# Mutating a Nanobody Against the Antitoxin HicB

The target is the antitoxin HicB from Chromatiales, in a sequence that may be one domain of the protein.

Target sequence: MNVNCYIYQITWSPEDDAYLGRCVEFPALSWLASTPEEALLGIRQVIADVIADLEINAESIPEPVDKKHYCKAA

Starting nanobody, 118 residues, numbered sequentially along the chain: QVQLQESGGGLVQPGGSLRLSCIASGRTDSISTMGWFRQVPGKERTFVSGIIVRSGSTYYVNSVKGRFTISRDRAKNTVYLQMNSLKPEDTAVYYCAAQTYDEPGRYWGQGTQVTVSS

The structures and the changes in binding described here are all computed by models; none was measured in an experiment.

## 1. S32K + I52A

The first candidate joined S32K, in the first binding loop (CDR1), to I52A, in the second (CDR2). Together they were predicted to diminish binding, so the starting design stayed the template. The model could not place either the old or the new side chains reliably on the target, so no contact explains the result. In general terms, S32K added a positive charge and I52A cut a greasy side chain down to a methyl group. Which of the two did the harm was not resolved.

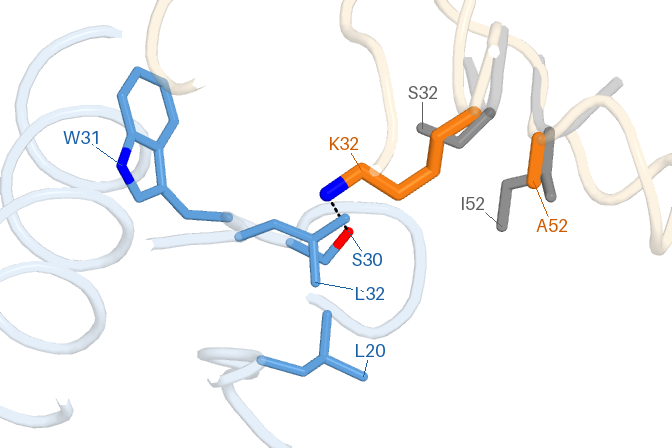
Close-up of S32K and I52A, with the old binder laid onto the new pose: old side chains gray, new ones orange, and target residues L20, S30, W31 and L32 blue. Throughout, dashed lines are the polar contacts of just the one model drawn; a bond that most other predictions lack is treated as absent in the text.

## 2. S32A + Q99E

This candidate paired S32A in CDR1 with Q99E in the third loop (CDR3). The predicted effect was negative, and neither mutation was kept. S32A removed a hydroxyl, while Q99E exchanged a neutral side chain for a negatively charged one of similar size. Again the model offered no dependable placement before or after, so the contacts were silent on the cause, and the two mutations could not be told apart.

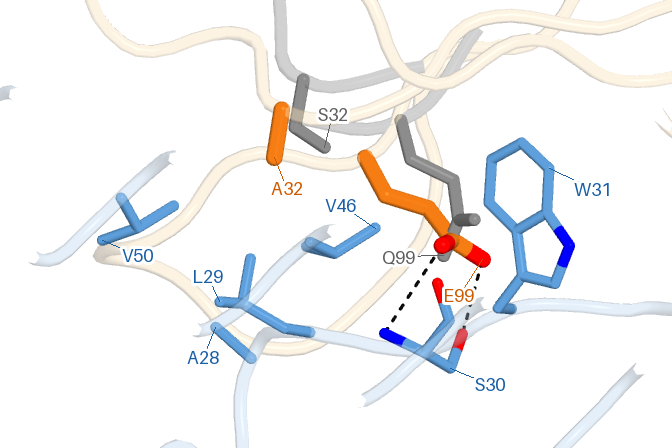
Close-up of S32A and Q99E, with target residues A28, L29, S30, W31, V46 and V50 drawn.

## 3. I52M + Q99E + P104I

Here I52M in CDR2 was combined with Q99E and P104I in CDR3. The trio was predicted to boost binding, and all three mutations entered the template. The modelled complex now had a trustworthy pose. M52 lay against the target's W31 and the helix residues G42, Q45 and V46. E99 hydrogen-bonded to both the side chain and the backbone of S30, and I104 nestled against P27 and A28. Two of the three new side chains were nonpolar and met largely nonpolar surface, which may have helped. The gain belongs to the set, since no single mutation was tested alone.

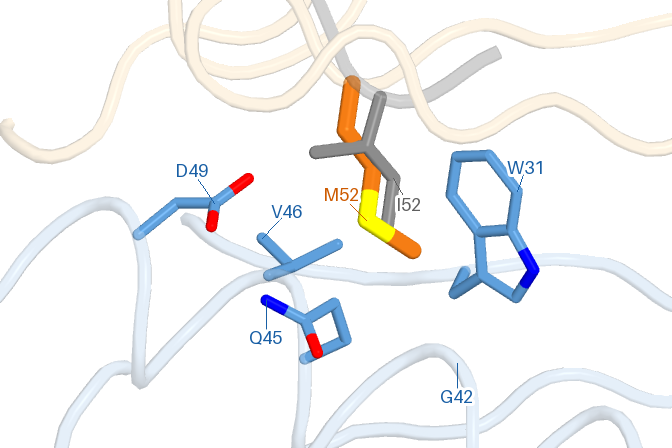
Close-up of I52M, with target residues W31, G42, Q45, V46 and D49 drawn.

## 4. S55K + T100L

S55K changed CDR2 and T100L changed CDR3. The pair was expected to hurt binding, and the template was left alone. In the template, S55 hydrogen-bonded to D49 on the target's helix, while T100 only grazed A28 and L29. Neither replacement had a reliable placement. Lysine's positive charge might have been expected to suit D49, but it is much larger than serine, and its bulk may have been the difficulty. T100L could equally have contributed.

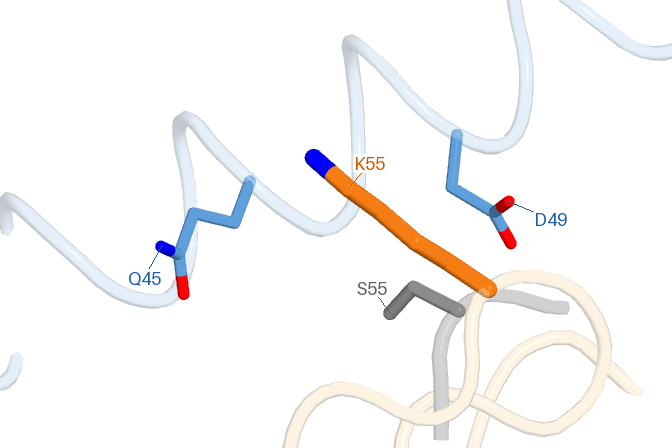
Close-up of S55K, with target residues Q45 and D49 drawn.

## 5. S57N + Y101R

This candidate carried S57N in CDR2 and Y101R in CDR3. It was predicted to boost binding by a large margin, and both mutations were carried forward. N57 made the same light contact with W31 and Q45 that S57 had made. Y101 had rested on L29, V50 and L54, whereas R101 kept only V50. The contact list therefore shrank and does not explain the gain. One possibility is that arginine's positive charge suited a surface with acidic residues such as D53 and E59 nearby.

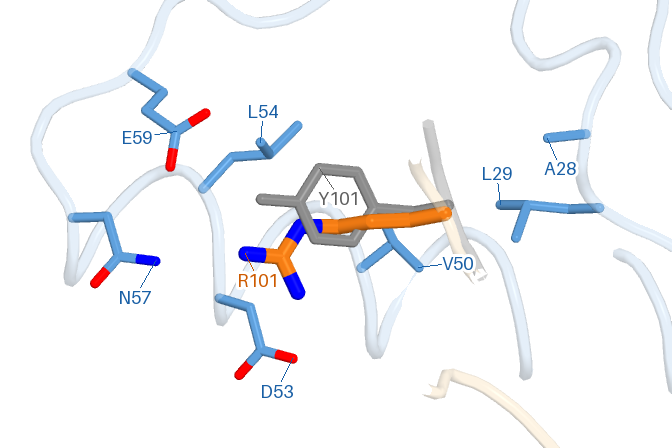
Close-up of Y101R, with target residues A28, L29, V50, D53, L54, N57 and E59 drawn.

## 6. R101N + R106K

Both mutations fell in CDR3: R101N and R106K. Binding was predicted to drop sharply, and the template kept its two arginines. There, R101 leaned on V50 and R106 formed a salt bridge with D16. In the candidate, the model no longer placed either position with confidence. R101N gave up a positive charge, but R106K did not, so loss of charge can account for only part of the change at most. The two effects remained entangled.

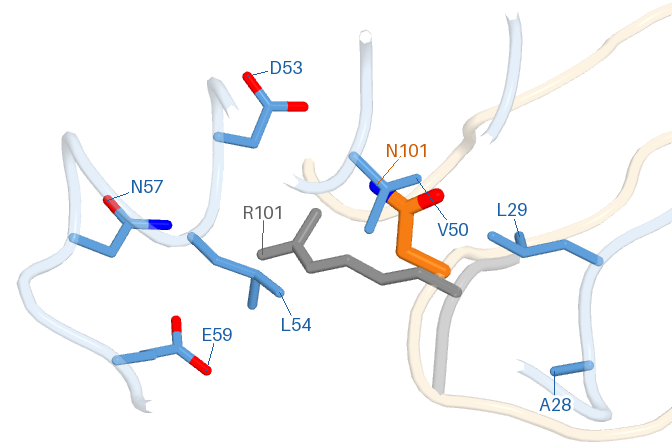
Close-up of R101N, the variant laid onto the earlier design's pose, with target residues A28, L29, V50, D53, L54, N57 and E59 drawn.

## 7. N57Y + R101K

N57Y in CDR2 was tried with R101K in CDR3. The predicted effect was strongly negative, and neither was adopted. N57 had touched W31 and Q45 lightly and R101 had rested on V50; both contacts vanished along with the reliable pose. Because lysine preserves the positive charge at position 101, charge alone does not explain the fall. Tyrosine is considerably bulkier than asparagine, and that may have mattered at position 57.

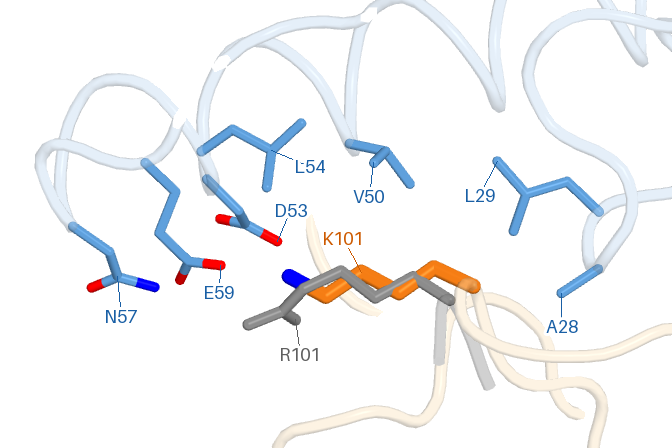
Close-up of R101K, the variant laid onto the earlier design's pose, with target residues A28, L29, V50, D53, L54, N57 and E59 drawn.

## 8. N57Y + R106K

The next candidate put N57Y in CDR2 together with R106K in CDR3. It too was predicted to diminish binding greatly, leaving the template as it was. The salt bridge between R106 and the target's D16 disappeared from the model, as did the light touch of N57 on W31 and Q45. Lysine could in principle pair with D16, but no dependable placement showed it doing so. Each mutation had now failed in two different pairings, though never by itself.

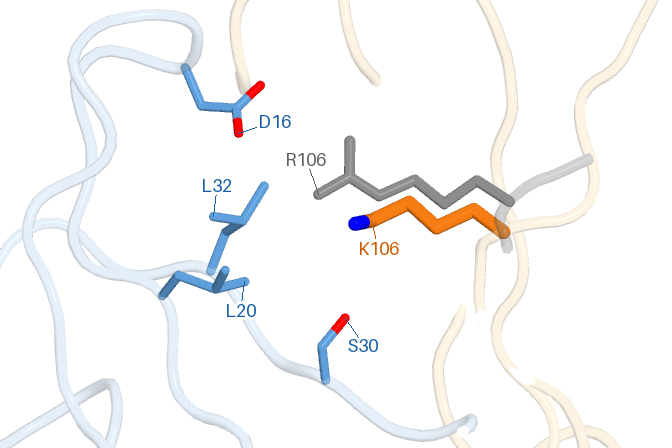
Close-up of R106K, with target residues D16, L20, S30 and L32 drawn.

## 9. R54F + E99Y + I104L

R54F altered CDR2, while E99Y and I104L altered CDR3. The trio was expected to hurt binding badly and was set aside. The template's R54 had lain against D49 and A52 and formed a salt bridge with D53; E99 had hydrogen-bonded to S30, and I104 had covered P27 and A28. None of these contacts survived in a reliable pose. E99Y replaced a charged side chain with a larger aromatic one, which may have disturbed the S30 contact, but the blame cannot be assigned.

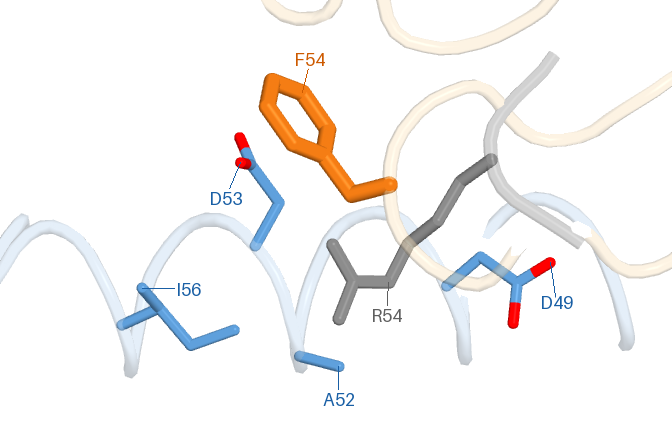
Close-up of R54F, with target residues D49, A52, D53 and I56 drawn.

## 10. R54E + R106N

This candidate replaced two arginines, with R54E in CDR2 and R106N in CDR3. A severe loss of binding was predicted, and the template did not change. R54 had bridged to D53 and R106 to D16, both acidic target residues. R54E reversed the charge and R106N removed it, so a poorer electrostatic match is a reasonable inference. The model gave no dependable placement for either new side chain, and the separate contributions stayed unknown.

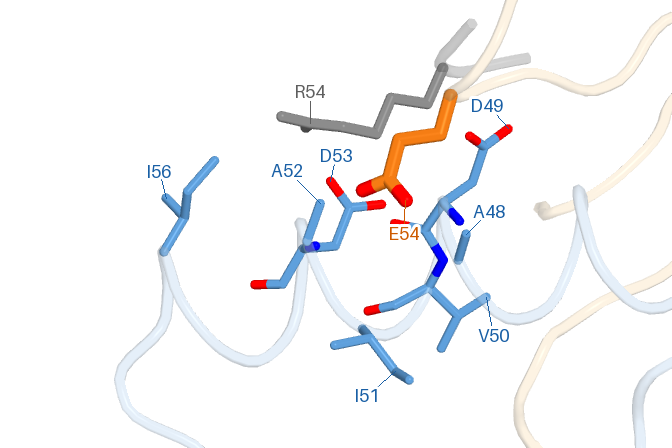
Close-up of R54E, the variant laid onto the earlier design's pose, with target residues A48, D49, V50, I51, A52, D53 and I56 drawn.

## 11. R54F + I104H

R54F returned, this time alongside I104H in CDR3. The pair was predicted to diminish binding, so it was not kept. F54 gave up the salt bridge to D53 but still lay against D49 and D53, and its backbone hydrogen-bonded to D49. H104 left P27 and A28 and hydrogen-bonded to the target's R22 instead. A backbone hydrogen bond between the binder's F47 and D16 was also lost. Histidine is more polar than isoleucine and may have suited the P27 and A28 patch less well.

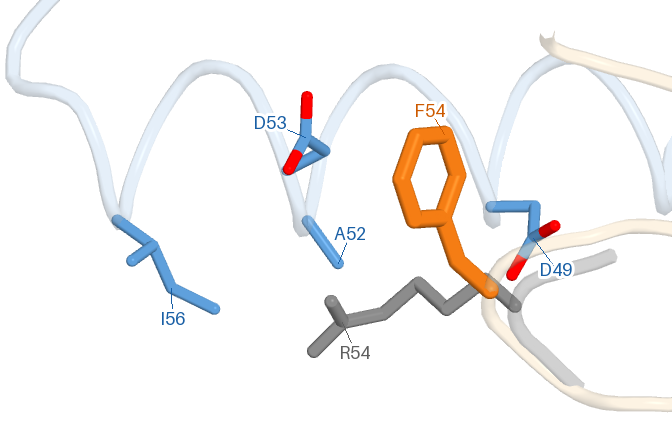
Close-up of R54F, with target residues D49, A52, D53 and I56 drawn.

## 12. G50L + Y59F + E99L

G50L and Y59F sat in CDR2, and E99L in CDR3. The predicted effect was negative and large, and the template stood. Y59 had rested on W31, A33 and E38 while hydrogen-bonding to S34 and E38; E99 had hydrogen-bonded to S30; G50 had only skimmed W31. The candidate had no reliable pose. Y59F and E99L both removed polar groups from positions that had made hydrogen bonds, a plausible source of the loss, though G50L also added bulk.

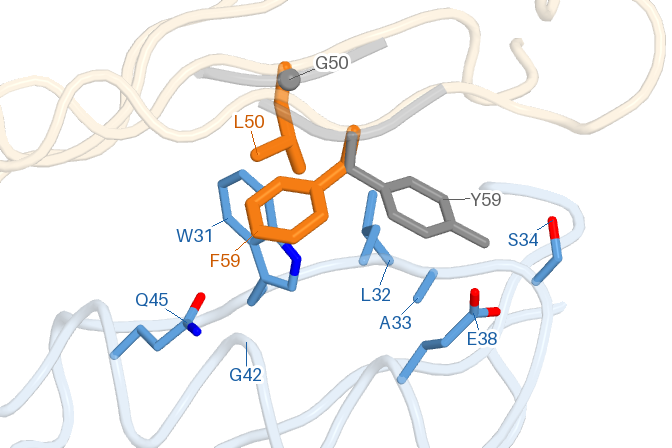
Close-up of G50L and Y59F, the variant laid onto the earlier design's pose, with target residues W31, L32, A33, S34, E38, G42 and Q45 drawn.

## 13. V53W + R54F

These neighbouring CDR2 mutations, V53W and R54F, were predicted to leave binding about the same, and the template was retained. V53 had no steady contact with the target, and W53 merely brushed D49. F54 again exchanged the D53 salt bridge for contact with D49 and D53 and a backbone hydrogen bond to D49. R101 also gained contact with L54 of the target. These gains and losses may have roughly cancelled. R54F was evidently tolerable in this setting, so its partners become likelier suspects in the two earlier candidates that carried it.

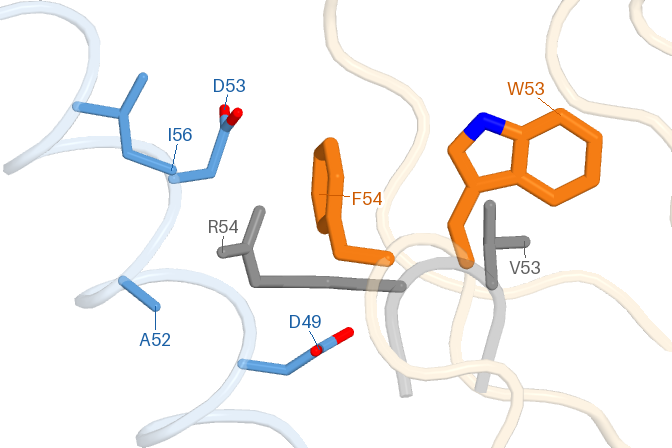
Close-up of V53W and R54F, with target residues D49, A52, D53 and I56 drawn.

## 14. I51Y + S55A

I51Y and S55A, both in CDR2, were together expected to hurt binding, and neither was kept. Y51 touched W31 as lightly as I51 had. S55 had hydrogen-bonded to D49 through both its backbone and its side chain; A55 kept only the backbone bond. Losing the serine hydroxyl beside an acidic residue may explain the decline, although the extra size of Y51 was not tested separately.

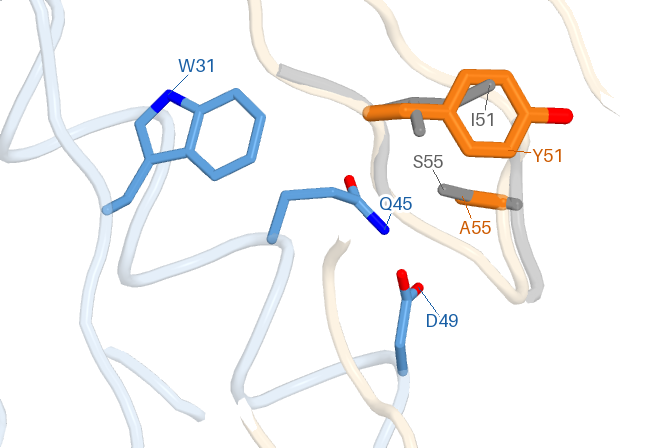
Close-up of I51Y and S55A, with target residues W31, Q45 and D49 drawn.

## 15. S32A + R54L

S32A in CDR1 was joined to R54L in CDR2. Binding was predicted to improve, and both mutations passed into the template. A32 kept the slight contact with L29 and V50 that S32 had made. L54 lost the salt bridge to D53 but lay against D49, V50 and D53, while S55 lost its backbone hydrogen bond to D49. The new contact between nonpolar leucine and V50 may have outweighed those losses. The share due to S32A was not isolated.

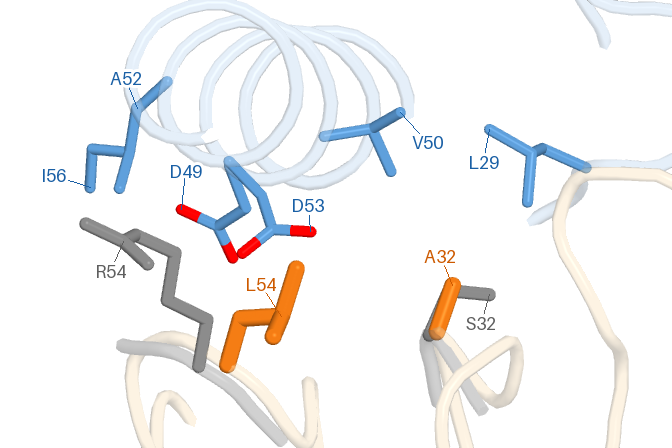
Close-up of S32A and R54L, with target residues L29, D49, V50, A52, D53 and I56 drawn.

## 16. T33Y + M52I + T100V

This candidate spread across all three loops: T33Y in CDR1, M52I in CDR2 and T100V in CDR3. It was predicted to weaken binding greatly, and the template was unchanged. T33 had rested on W31 and V46, M52 on W31, G42, Q45 and V46, and T100 lightly on A28 and L29. No reliable placement remained for any of them. Tyrosine is much larger than threonine and may have crowded position 33, but M52I could have contributed as well.

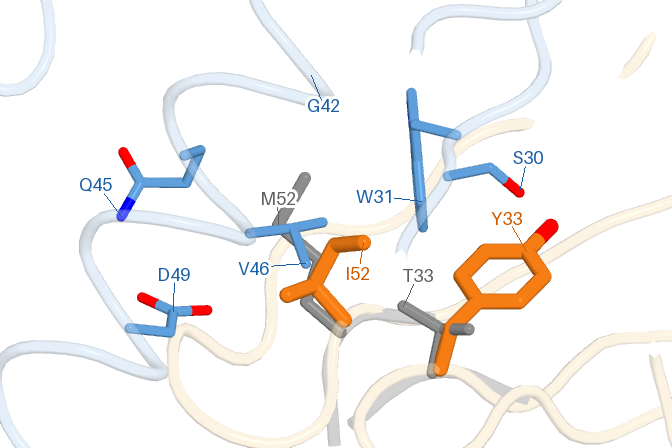
Close-up of T33Y and M52I, the variant laid onto the earlier design's pose, with target residues S30, W31, G42, Q45, V46 and D49 drawn.

## 17. Y59L + R101N + D102N

Y59L in CDR2 accompanied R101N and D102N in CDR3. The predicted effect was strongly negative, and the mutations were dropped. L59 still lay on W31 and A33 but lost E38 and the hydrogen bonds to S34 and E38. R101 had formed salt bridges with D53 and E59; N101 had none, though it rested on L29 and V50. N102 grazed A28 just as D102 had. Contacts from the binder's T46, F47 and L54 to D17, D16 and V50 also went. The loss of polar and charged partners fits the decline.

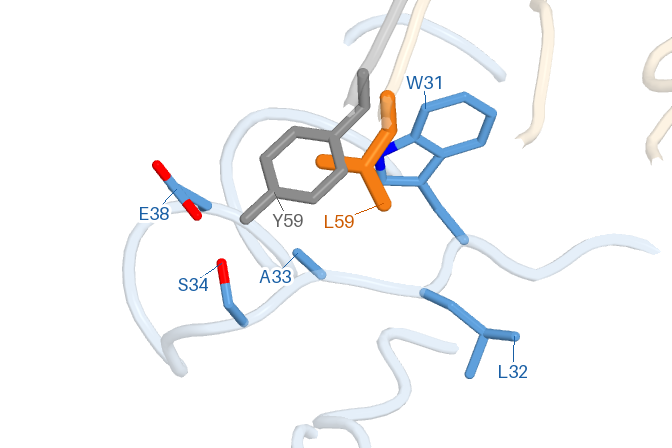
Close-up of Y59L, with target residues W31, L32, A33, S34 and E38 drawn.

## 18. G50A + Y59K + E103T

G50A and Y59K changed CDR2, and E103T changed CDR3. The set was predicted to diminish binding, so the template stayed. A50 settled on W31 more fully than G50 had, and T103 brushed A28 as E103 had. K59 kept W31 and A33 and gained a salt bridge with E38, but lost the hydrogen bonds to S34. R101 gained L54 of the target, while T46, F47 and L54 of the binder lost the same contacts as in the previous candidate. The new salt bridge apparently did not make up for the other losses.

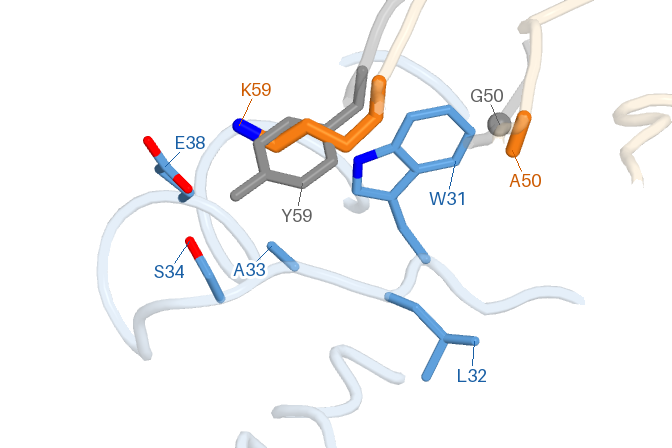
Close-up of G50A and Y59K, with target residues W31, L32, A33, S34 and E38 drawn.

## The Best Design

The best design overall was the candidate with S32A + R54L, built on the mutations already kept. It differed from the start by S32A, I52M, R54L, S57N, Q99E, Y101R and P104I, and was predicted to bind far better.

Final sequence: QVQLQESGGGLVQPGGSLRLSCIASGRTDSIATMGWFRQVPGKERTFVSGIMVLSGNTYYVNSVKGRFTISRDRAKNTVYLQMNSLKPEDTAVYYCAAETRDEIGRYWGQGTQVTVSS

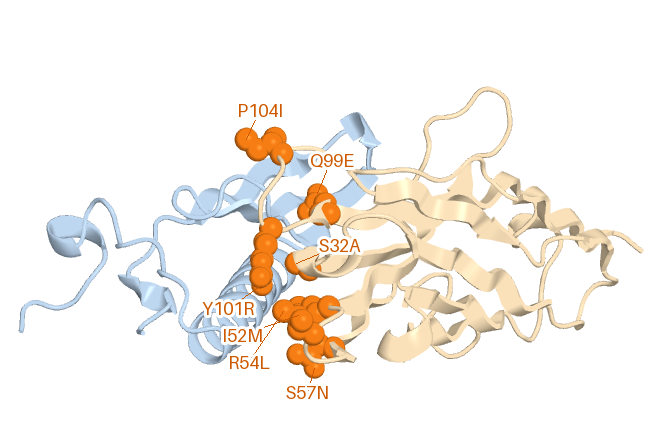
The whole final complex, with the target pale blue, the binder pale orange, and the side chains that differ from the start shown as orange spheres.

## What This Target Wants From a Binder

The predictions favor a nonpolar centre ringed by well-placed polar and charged side chains. At the centre, M52 covers W31, G42, Q45 and V46, with T33 beside it on W31 and V46. I104 covers P27 and A28; leucine and histidine there both appeared in losing candidates, though always with other mutations. At position 54, leucine is favored, phenylalanine looked tolerable in one pairing, and glutamate, tested only alongside R106N, is best avoided near D49 and D53.

Around that centre, Y59 combines contact on W31 and A33 with hydrogen bonds to S34 and E38, and phenylalanine, leucine and lysine all accompanied losses. E99 is favored for its hydrogen bonds to S30, although Q99E did not rescue the candidate that paired it with S32A. S55 is worth keeping small and polar beside D49.

The acidic target residues favor arginine: R106 opposite D16, and R101 near D53 and E59. Asparagine and lysine failed at both positions, so positive charge alone does not seem to be enough, but every such test included another mutation. Bulky replacements at positions 33, 50 and 57 are also best avoided, with the same caution. Finally, the framework residues F37, T46 and F47 rest on the target around D16, D17, A18 and L32. They were never mutated, so their importance is untested, but the predictions favor a pose that preserves their contacts.